Mutating a minibinder against a DUF4279 protein

The target was a DUF4279 domain-containing protein from Gammaproteobacteria.

Target sequence: MPKLIYCYLNIFGSDFDAASFSVLDGVPKGDIVHQKSAAPKLRSPIKAMRQGNVVSWKTDKRYFSTNDIDNYEIFHDYLYEEDFLIRFLNDHMKLKELLKPFENETTEIWLVAIYEASLNERASGIYLGSNLIMALSNLNCAFSTDIHFLDN

Starting binder: MKIRKINIEIPINEKEFVFWIEDEDGSSIVIYGKKEDDEIKYTVAFYDGDELIEEEDKSLSEVLKDLGDKYEDAKNPLKALEKILLEN

Modelled complex:
Amino acid sequence: MPKLIYCYLNIFGSDFDAASFSVLDGVPKGDIVHQKSAAPKLRSPIKAMRQGNVVSWKTDKRYFSTNDIDNYEIFHDYLYEEDFLIRFLNDHMKLKELLKPFENETTEIWLVAIYEASLNERASGIYLGSNLIMALSNLNCAFSTDIHFLDN
Amino acid sequence: MKIRKINIEIPINEKEFVFWIEDEDGSSIVIYGKKEDDEIKYTVAFYDGDELIEEEDKSLSEVLKDLGDKYEDAKNPLKALEKILLEN
């Protein structure tokens, strides 16, 4: 079973004025990244939106931890991980309003969740319950996840 | 076998997704799924590095066959993702 390691928000778009956004009251500390998109050429509109020069503003990474969970049960990790992601989204709800003056047709908010899997573990998939889907929708937020398979 | 990374992207509309498998040999399979009515229609693209080798519309059963033994570990995550989107 893949294990959640950390998450962050990525707000990006073509010509996004991240510098002005990042200094607004209520915007947490984050990093600005200027990068050319090298997405493969697909018919998929998701990948097409990442062509060209993309400006991103990324929150700090928030690492998943079970230290604060009462009555922790190791086989329920997927529920704890979902609750962690929902809390993270709720902690950032103000960004929806703070971003409005900076939005254009290319602007997107993505929750990015990073998982690791060992070669000795069978992956059963990522749990994406209705509560997490609702939290994403409330922030107008898309979801991206990477599952990295570790070499032993 | 030799999957290095699986990337899953679901835009806000929740009616489509990208399921991207990268292997350790520099090849990748990109699966685009789109919900239409009560089913998901797939487009599968095969890449060698950045070069598109082949792209074709397929059913889920054809996608699973293409994954074969080499990408066996990606089958259950893909099936789970389809179930989530069809149930929502």

All structures and binding outcomes here were predicted by computer, and none was measured experimentally.

Round 1 gave the binder isoleucine in place of Asn7, histidine in place of Glu9, aspartate in place of Glu16 and leucine in place of Tyr32. On the target, Asn7 had hydrogen-bonded to Thr145 and Asp146, Glu9 had formed salt bridges with Lys47 and Arg50, Glu16 had touched Ile46, and Tyr32 had met Ser44 and Pro45. Predicted affinity fell against the starting design, which remained the reference, the best design so far. No reliable pose emerged; lost polar contacts may have contributed.

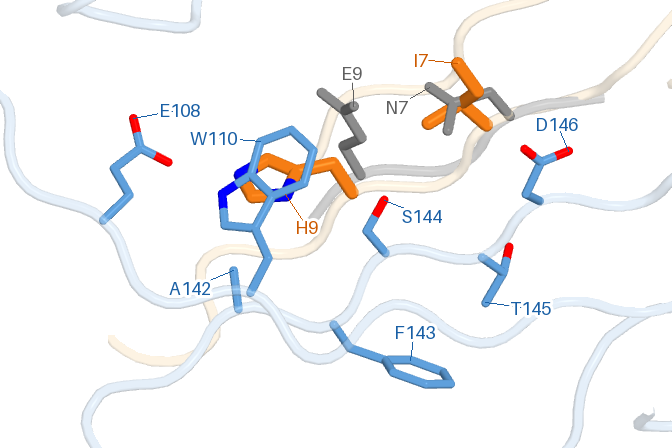
Histidine at binder position 9 and isoleucine at 7 near target Trp110, Ser144 and Asp146, with old side chains gray, new ones orange and target residues blue. The close-ups each come from a single predicted structure, whose polar contacts are dashed; the text goes by what most predictions agree on, which may be fewer bonds.

Round 2 tried phenylalanine in place of Ile6, lysine in place of Ile8 and isoleucine in place of Tyr47. The isoleucines, in the binder's first strand, had paired backbones with target Ile147 and Thr145, while Tyr47 had contacted target Lys41 and Leu42. The variant came out far behind in the prediction. Its placement was uncertain, perhaps because bulk and charge disturbed the paired strands.

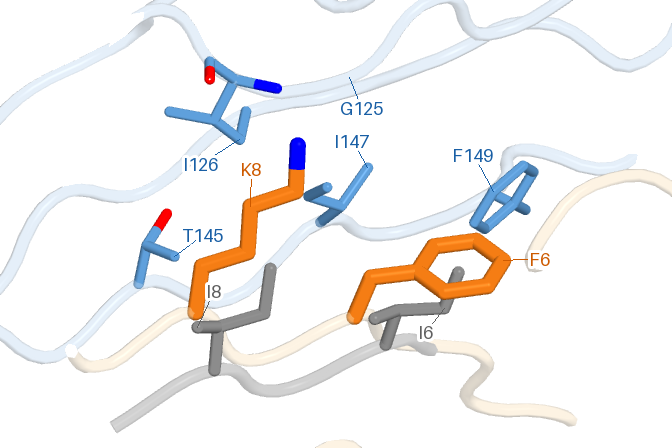
Lysine at 8 and phenylalanine at 6, laid onto the reference pose near target Thr145, Ile147 and Phe149.

Round 3 put aspartate in place of Arg4, leucine in place of both Ile8 and Ile12, and glutamine in place of Glu55. Their respective target partners had been Phe149, Thr145, Asn140 and, through a salt bridge, Arg43. Predicted affinity decreased sharply. Without a dependable pose, no single mutation could be blamed.

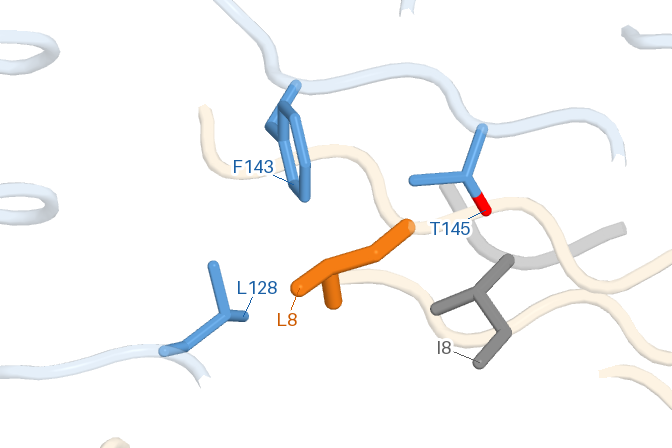
Leucine at 8 near target Leu128, Phe143 and Thr145.

Round 4 brought leucine in place of Ile6, isoleucine in place of Glu24, methionine in place of Tyr47 and proline in place of Glu55. Glu24 had sat near the target's like-charged Asp151; the others had met Ile147, Leu42 and Arg43. The set was expected to hurt, and the complex was poorly defined. Proline lacks a backbone hydrogen-bond donor and may have disrupted its strand.

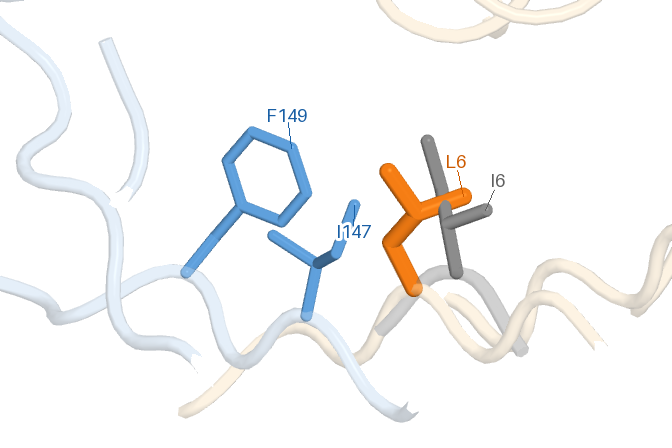
Leucine at 6, laid onto the reference pose near target Ile147 and Phe149.

Round 5 tested serine in place of Lys5, threonine in place of Val18 and valine in place of Asn76. Lys5 had formed a salt bridge with target Asp146, Val18 had rested on Ile46, and Asn76 had grazed Ala123. The result was expected to be a weaker binder. The new side chains only brushed the target, so losing the salt bridge and some packing was a plausible cause.

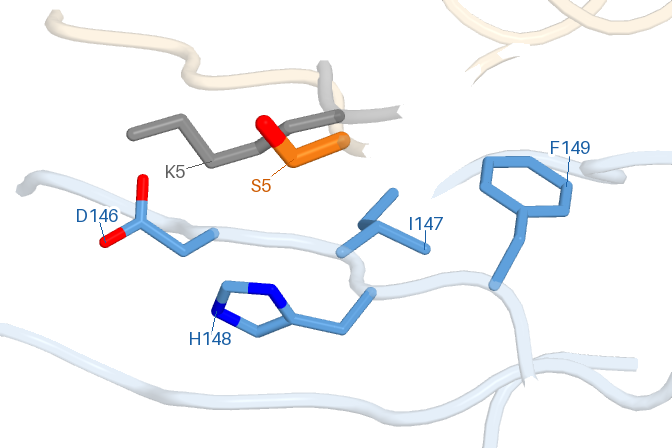
Serine at 5 near target Asp146 and His148.

Round 6 introduced glutamine in place of Phe17, leucine in place of Val30 and glutamate in place of Tyr47. Phe17 had skimmed target Ile46, and the other two had lain against Leu42. Predicted affinity fell steeply, with no trustworthy pose. Trading aromatic rings for polar groups may have weakened the binder's sheet or its packing.

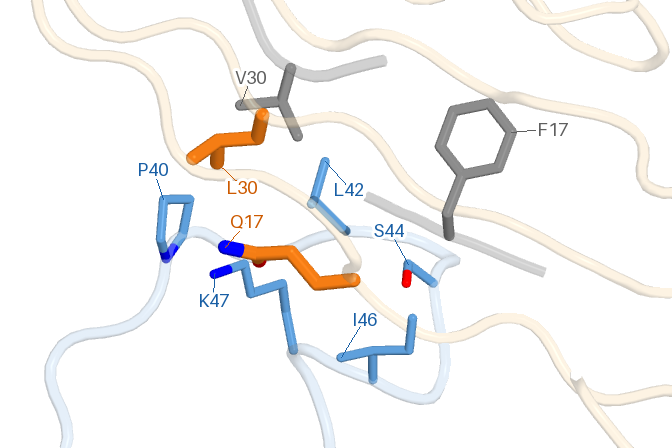
Glutamine at 17 and leucine at 30, laid onto the reference pose near target Leu42 and Ile46.

Round 7 combined valine in place of Ile6, leucine in place of Ile8, aspartate in place of Glu9 and leucine in place of Ile84. The first three had lined the target strand from Ser144 to Phe149, and Ile84 had touched Leu128. The design finished far behind in the prediction and could not be placed reliably. Even conservative swaps may have upset the fit between the strands.

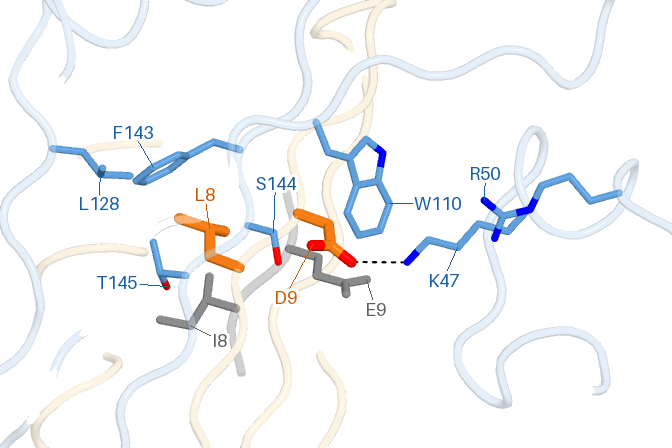
Aspartate at 9 and leucine at 8 near target Trp110, Ser144 and Thr145.

Round 8 used lysine in place of Arg4, aspartate in place of Glu9, histidine in place of Asp73 and methionine in place of Ala80. Arg4 had paired backbones with target Phe149, and Glu9 had reached Lys47, Arg50, Trp110 and Ser144; the other two, in the binder's second helix, had made no lasting contact. Predicted affinity rose greatly, and all four mutations entered the new reference. Lys4 kept the pairing, Asp9 gave up the salt bridges but hydrogen-bonded to target Ser144, and Met80 grazed Ile126. His73 hydrogen-bonded to the backbone of target Leu119 and Glu121 and nestled against Ala123 and Phe149. A ring that both packs and hydrogen-bonds probably anchored the helix, though no variant isolated it.

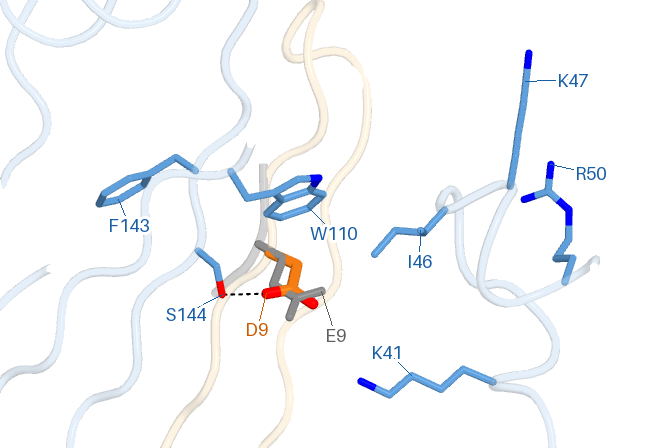
Aspartate at 9 near target Lys47, Arg50, Trp110 and Ser144.

Round 9 placed aspartate in place of Lys2, leucine in place of both Ile10 and Met80, and glutamine in place of Leu81. Lys2 had formed a salt bridge with target Asp151, and Ile10 had paired with Phe143; the others had made little contact. A much weaker binder was predicted, with no clear pose. Charge reversal beside target Asp151 was one possible reason.

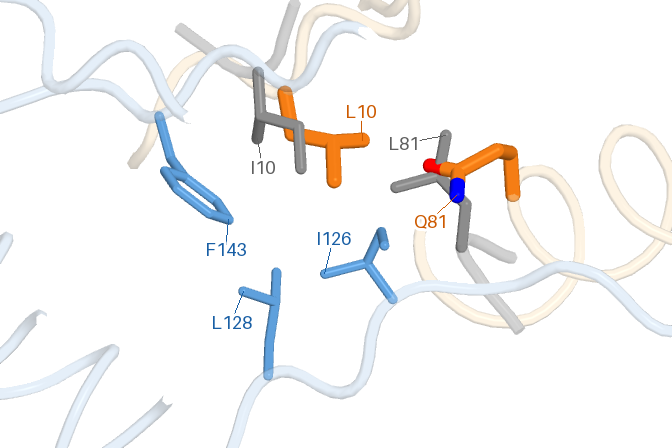
Leucine at 10 and glutamine at 81 near target Ile126, Leu128 and Phe143.

Round 10 tried histidine in place of Lys2, glutamate in place of Asp9, serine in place of Ile10 and glutamine in place of Glu14. Their target partners had included Asp151, Ser144, Phe143 and, faintly, Ile133. Predicted affinity decreased greatly. The pose was unresolved, but as in round 9, losing Lys2 or the strand-favoring Ile10 may have mattered.

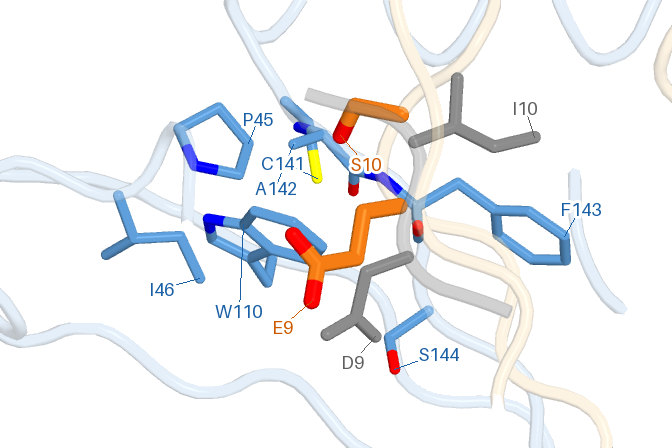
Glutamate at 9 and serine at 10, laid onto the reference pose near target Trp110, Phe143 and Ser144.

Round 11 put glutamine in place of Ile3, asparagine in place of Lys4, glutamate in place of Lys5 and glutamine in place of Asp9. Ile3 and Lys4 had met target Phe149, Lys5 had met Asp146 and His148, and Asp9 had bonded to Ser144. These mutations were expected to hurt badly. The pose changed: Asn4 paired with target Ile147, and Glu5 lay near the like-charged Asp146. The strand had apparently slipped into a poorer alignment.

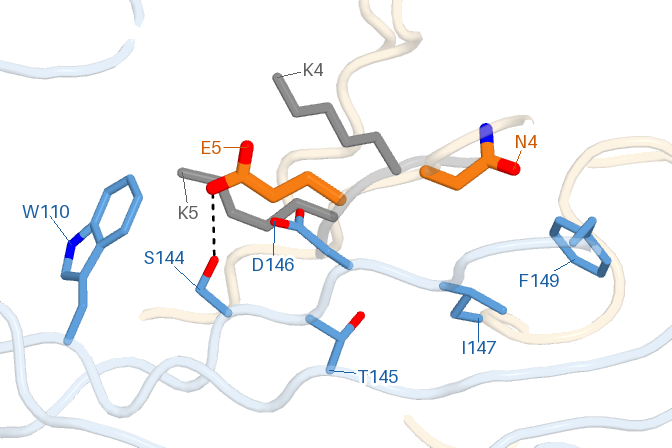
Glutamate at 5 and asparagine at 4 near target Asp146 and Ile147, with the old binder laid onto the new pose.

Round 12 tested leucine in place of Ile3, lysine in place of Asn13 and phenylalanine in place of Tyr47. Ile3 had rested on target Phe149, Asn13 had lacked a steady partner, and Tyr47 had by now only grazed Leu42. Predicted affinity fell a long way. Leu3 still met target Phe149 and Phe47 pressed against Leu42, but packing on Thr145, Pro45 and Arg43 disappeared elsewhere. The local contacts did not explain so large a drop.

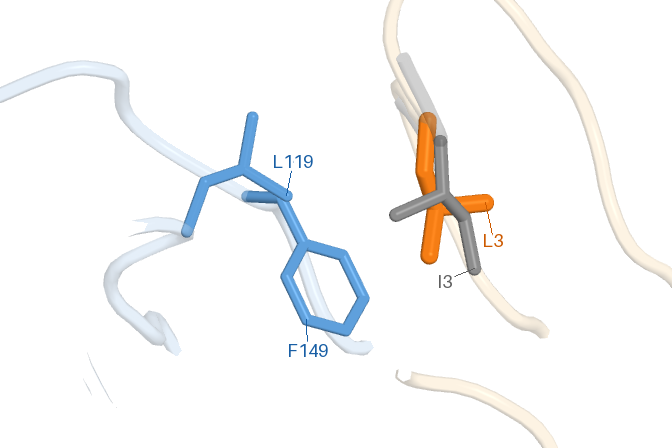
Leucine at 3 near target Leu119 and Phe149.

Round 13 introduced histidine in place of Lys5, phenylalanine in place of Tyr32 and tyrosine in place of His73. Lys5 had touched target Asp146 and His148, Tyr32 had touched Arg43, and His73 had bonded to the loop around Glu121. The variant came out far behind in the prediction, without a credible pose. Tyrosine may have been too large to reproduce histidine's hydrogen bonds.

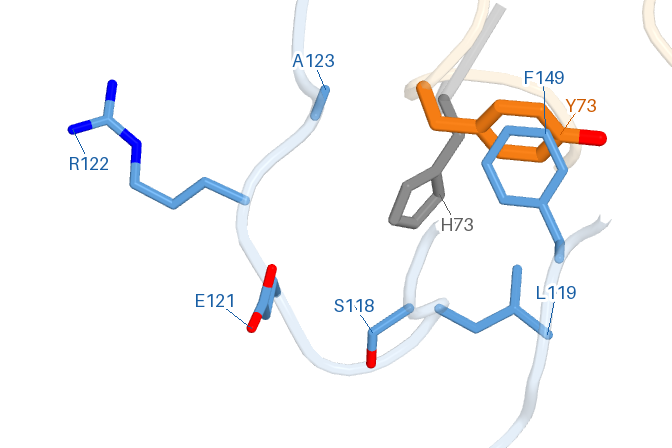
Tyrosine at 73, laid onto the reference pose near target Leu119, Glu121 and Phe149.

Round 14 brought leucine in place of both Lys4 and Ile12, and aspartate in place of Glu14. Their target partners had been Phe149, Asn140 and, marginally, Ile133. The result was expected to be a far weaker binder. Asp14 lost its faint contact, yet Leu4 kept the backbone pairing and Leu12 added target Cys141 and Ala142, so the contacts left the decline unexplained.

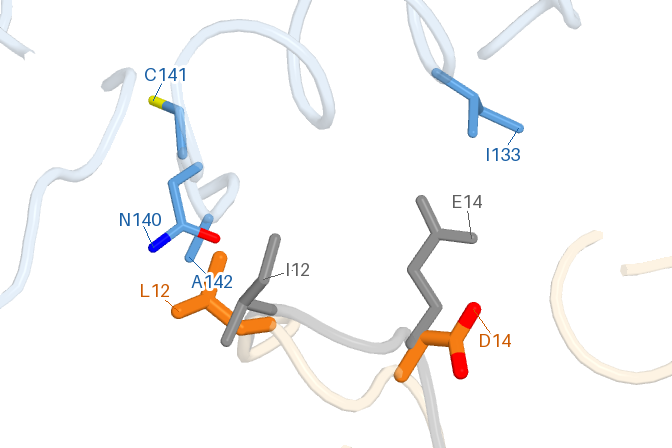
Leucine at 12 and aspartate at 14 near target Ile133, Asn140 and Ala142.

Round 15 combined arginine in place of Lys4, methionine in place of Asp9, phenylalanine in place of Tyr32 and aspartate in place of Glu72. These had respectively met target Phe149, Ser144, Arg43 and, lightly, Ala123. Predicted affinity decreased markedly. The binder shifted, pairing Arg4 with target Ile147 and Ile6 with Thr145. As in round 11, losing Asp9's hydrogen bond may have helped the strand slide.

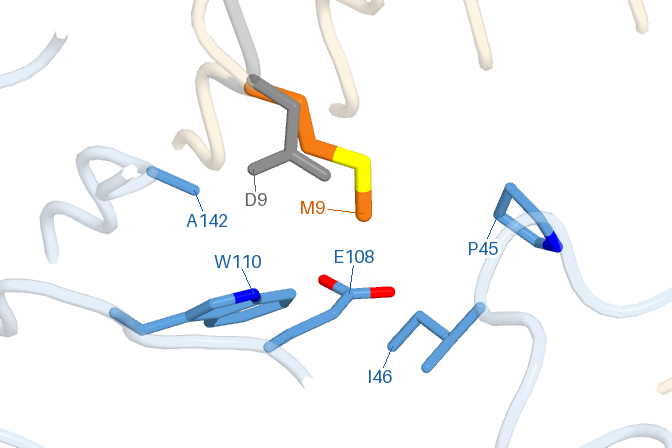
Methionine at 9 near target Trp110 and Ala142, with the old binder laid onto the new pose.

Round 16 used lysine in place of both Ile12 and Asn76, and alanine in place of both Glu72 and Pro77. Ile12 had touched target Asn140, Asn76 had hydrogen-bonded to the Ala123 backbone, Glu72 had grazed Ala123, and Pro77 had rested on Gly125. The design landed far behind in the prediction. Lys12 kept its contact, but Lys76 only skimmed the target, Ala77 lost touch, and His73 lost its bond to target Leu119. The helix had probably loosened its hold.

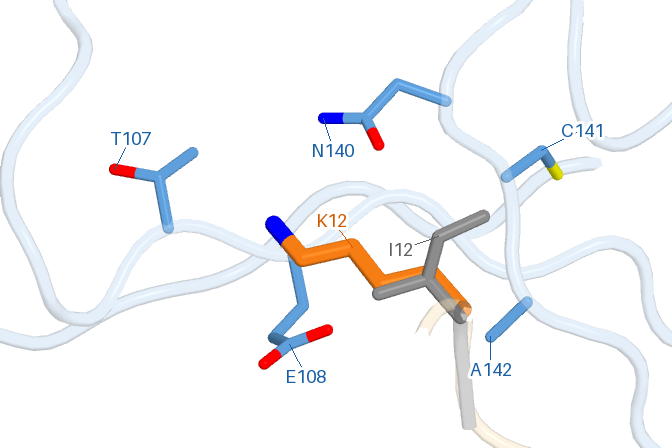
Lysine at 12 near target Glu108, Asn140 and Ala142.

Round 17 tried threonine in place of Trp20, aspartate in place of Glu24 and phenylalanine in place of Tyr47. Trp20 had leaned on target Lys41, Glu24 had lacked a steady partner, and Tyr47 had grazed Leu42. Predicted affinity increased, and the reference took on all three mutations. Thr20 and Asp24 made no lasting contact, while Phe47 settled against target Lys41, Tyr32 against Leu42 and Ile8 against Ile126. Removing the bulky tryptophan may have allowed this repacking, since Phe47 alongside Trp20 had been part of a loss in round 12.

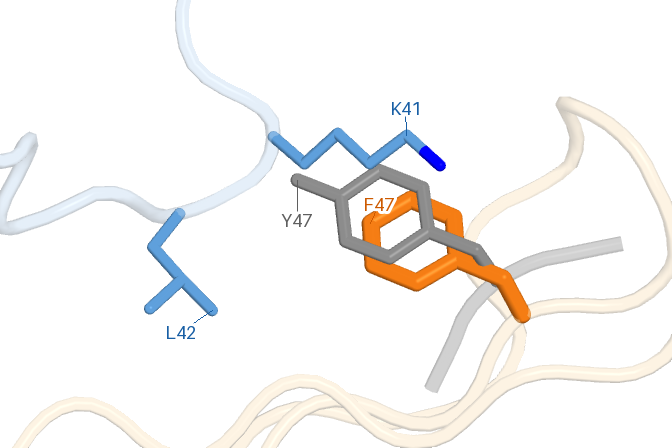
Phenylalanine at 47 near target Lys41 and Leu42.

Round 18 put valine in place of Ile3, lysine in place of Phe47 and aspartate in place of Glu55. Ile3 had touched target Phe149, Phe47 had touched Lys41, and Glu55 had formed a salt bridge with Arg43. The set was expected to hurt. Val3 kept its contact, but the binder's Lys47 only brushed the target and Asp55 lost touch. Aspartate was probably too short, and lysine ill suited to a positively charged loop.

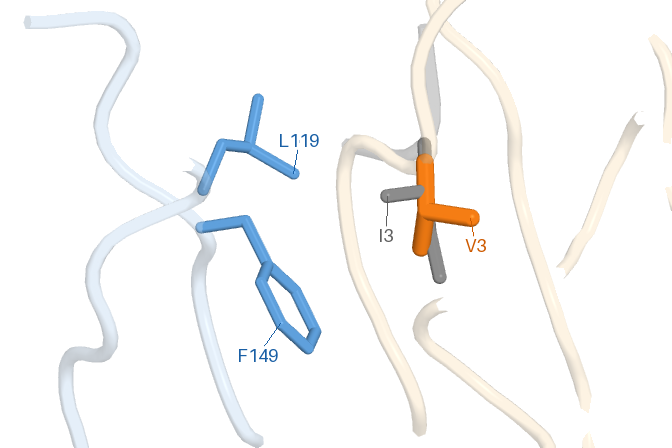
Valine at 3 near target Leu119 and Phe149.

The best design was that of round 17, carrying its own mutations and those of round 8. It came out far ahead of the start in the prediction, with a confidently modelled interface.

Final binder: MKIKKINIDIPINEKEFVFTIEDDDGSSIVIYGKKEDDEIKYTVAFFDGDELIEEEDKSLSEVLKDLGDKYEHAKNPLKMLEKILLEN

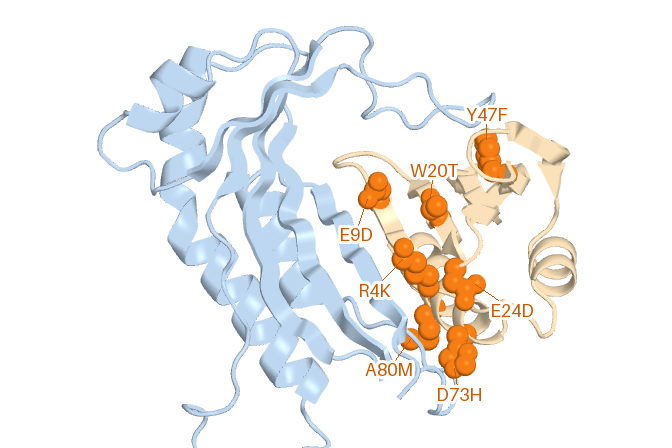
The final complex, with the target pale blue, the binder pale orange and side chains that differ from the start as orange spheres.

Overall, the predictions favored a binder strand whose positions 4, 6, 8 and 10 paired with target Phe149, Ile147, Thr145 and Phe143. They favored isoleucine at 6, 8 and 10, lysines at 2 and 5 near target Asp151 and Asp146, and short polar side chains at 7 and 9 bonding to Ser144. In the binder's helix, His73 and Asn76 suited the backbone of target Leu119 to Ala123, with nonpolar Pro77, Leu81 and Ile84 covering Gly125 to Leu128. The target's Lys41 to Arg43 loop suited nonpolar or aromatic residues at binder positions 30, 32 and 47, and a glutamate at 55 long enough to reach Arg43.

The predictions argued against shifting the strand alignment, facing target aspartates with acidic residues, putting charge at binder position 47, and disturbing the helix contacts. Because mutations always came in groups, each preference remained an inference.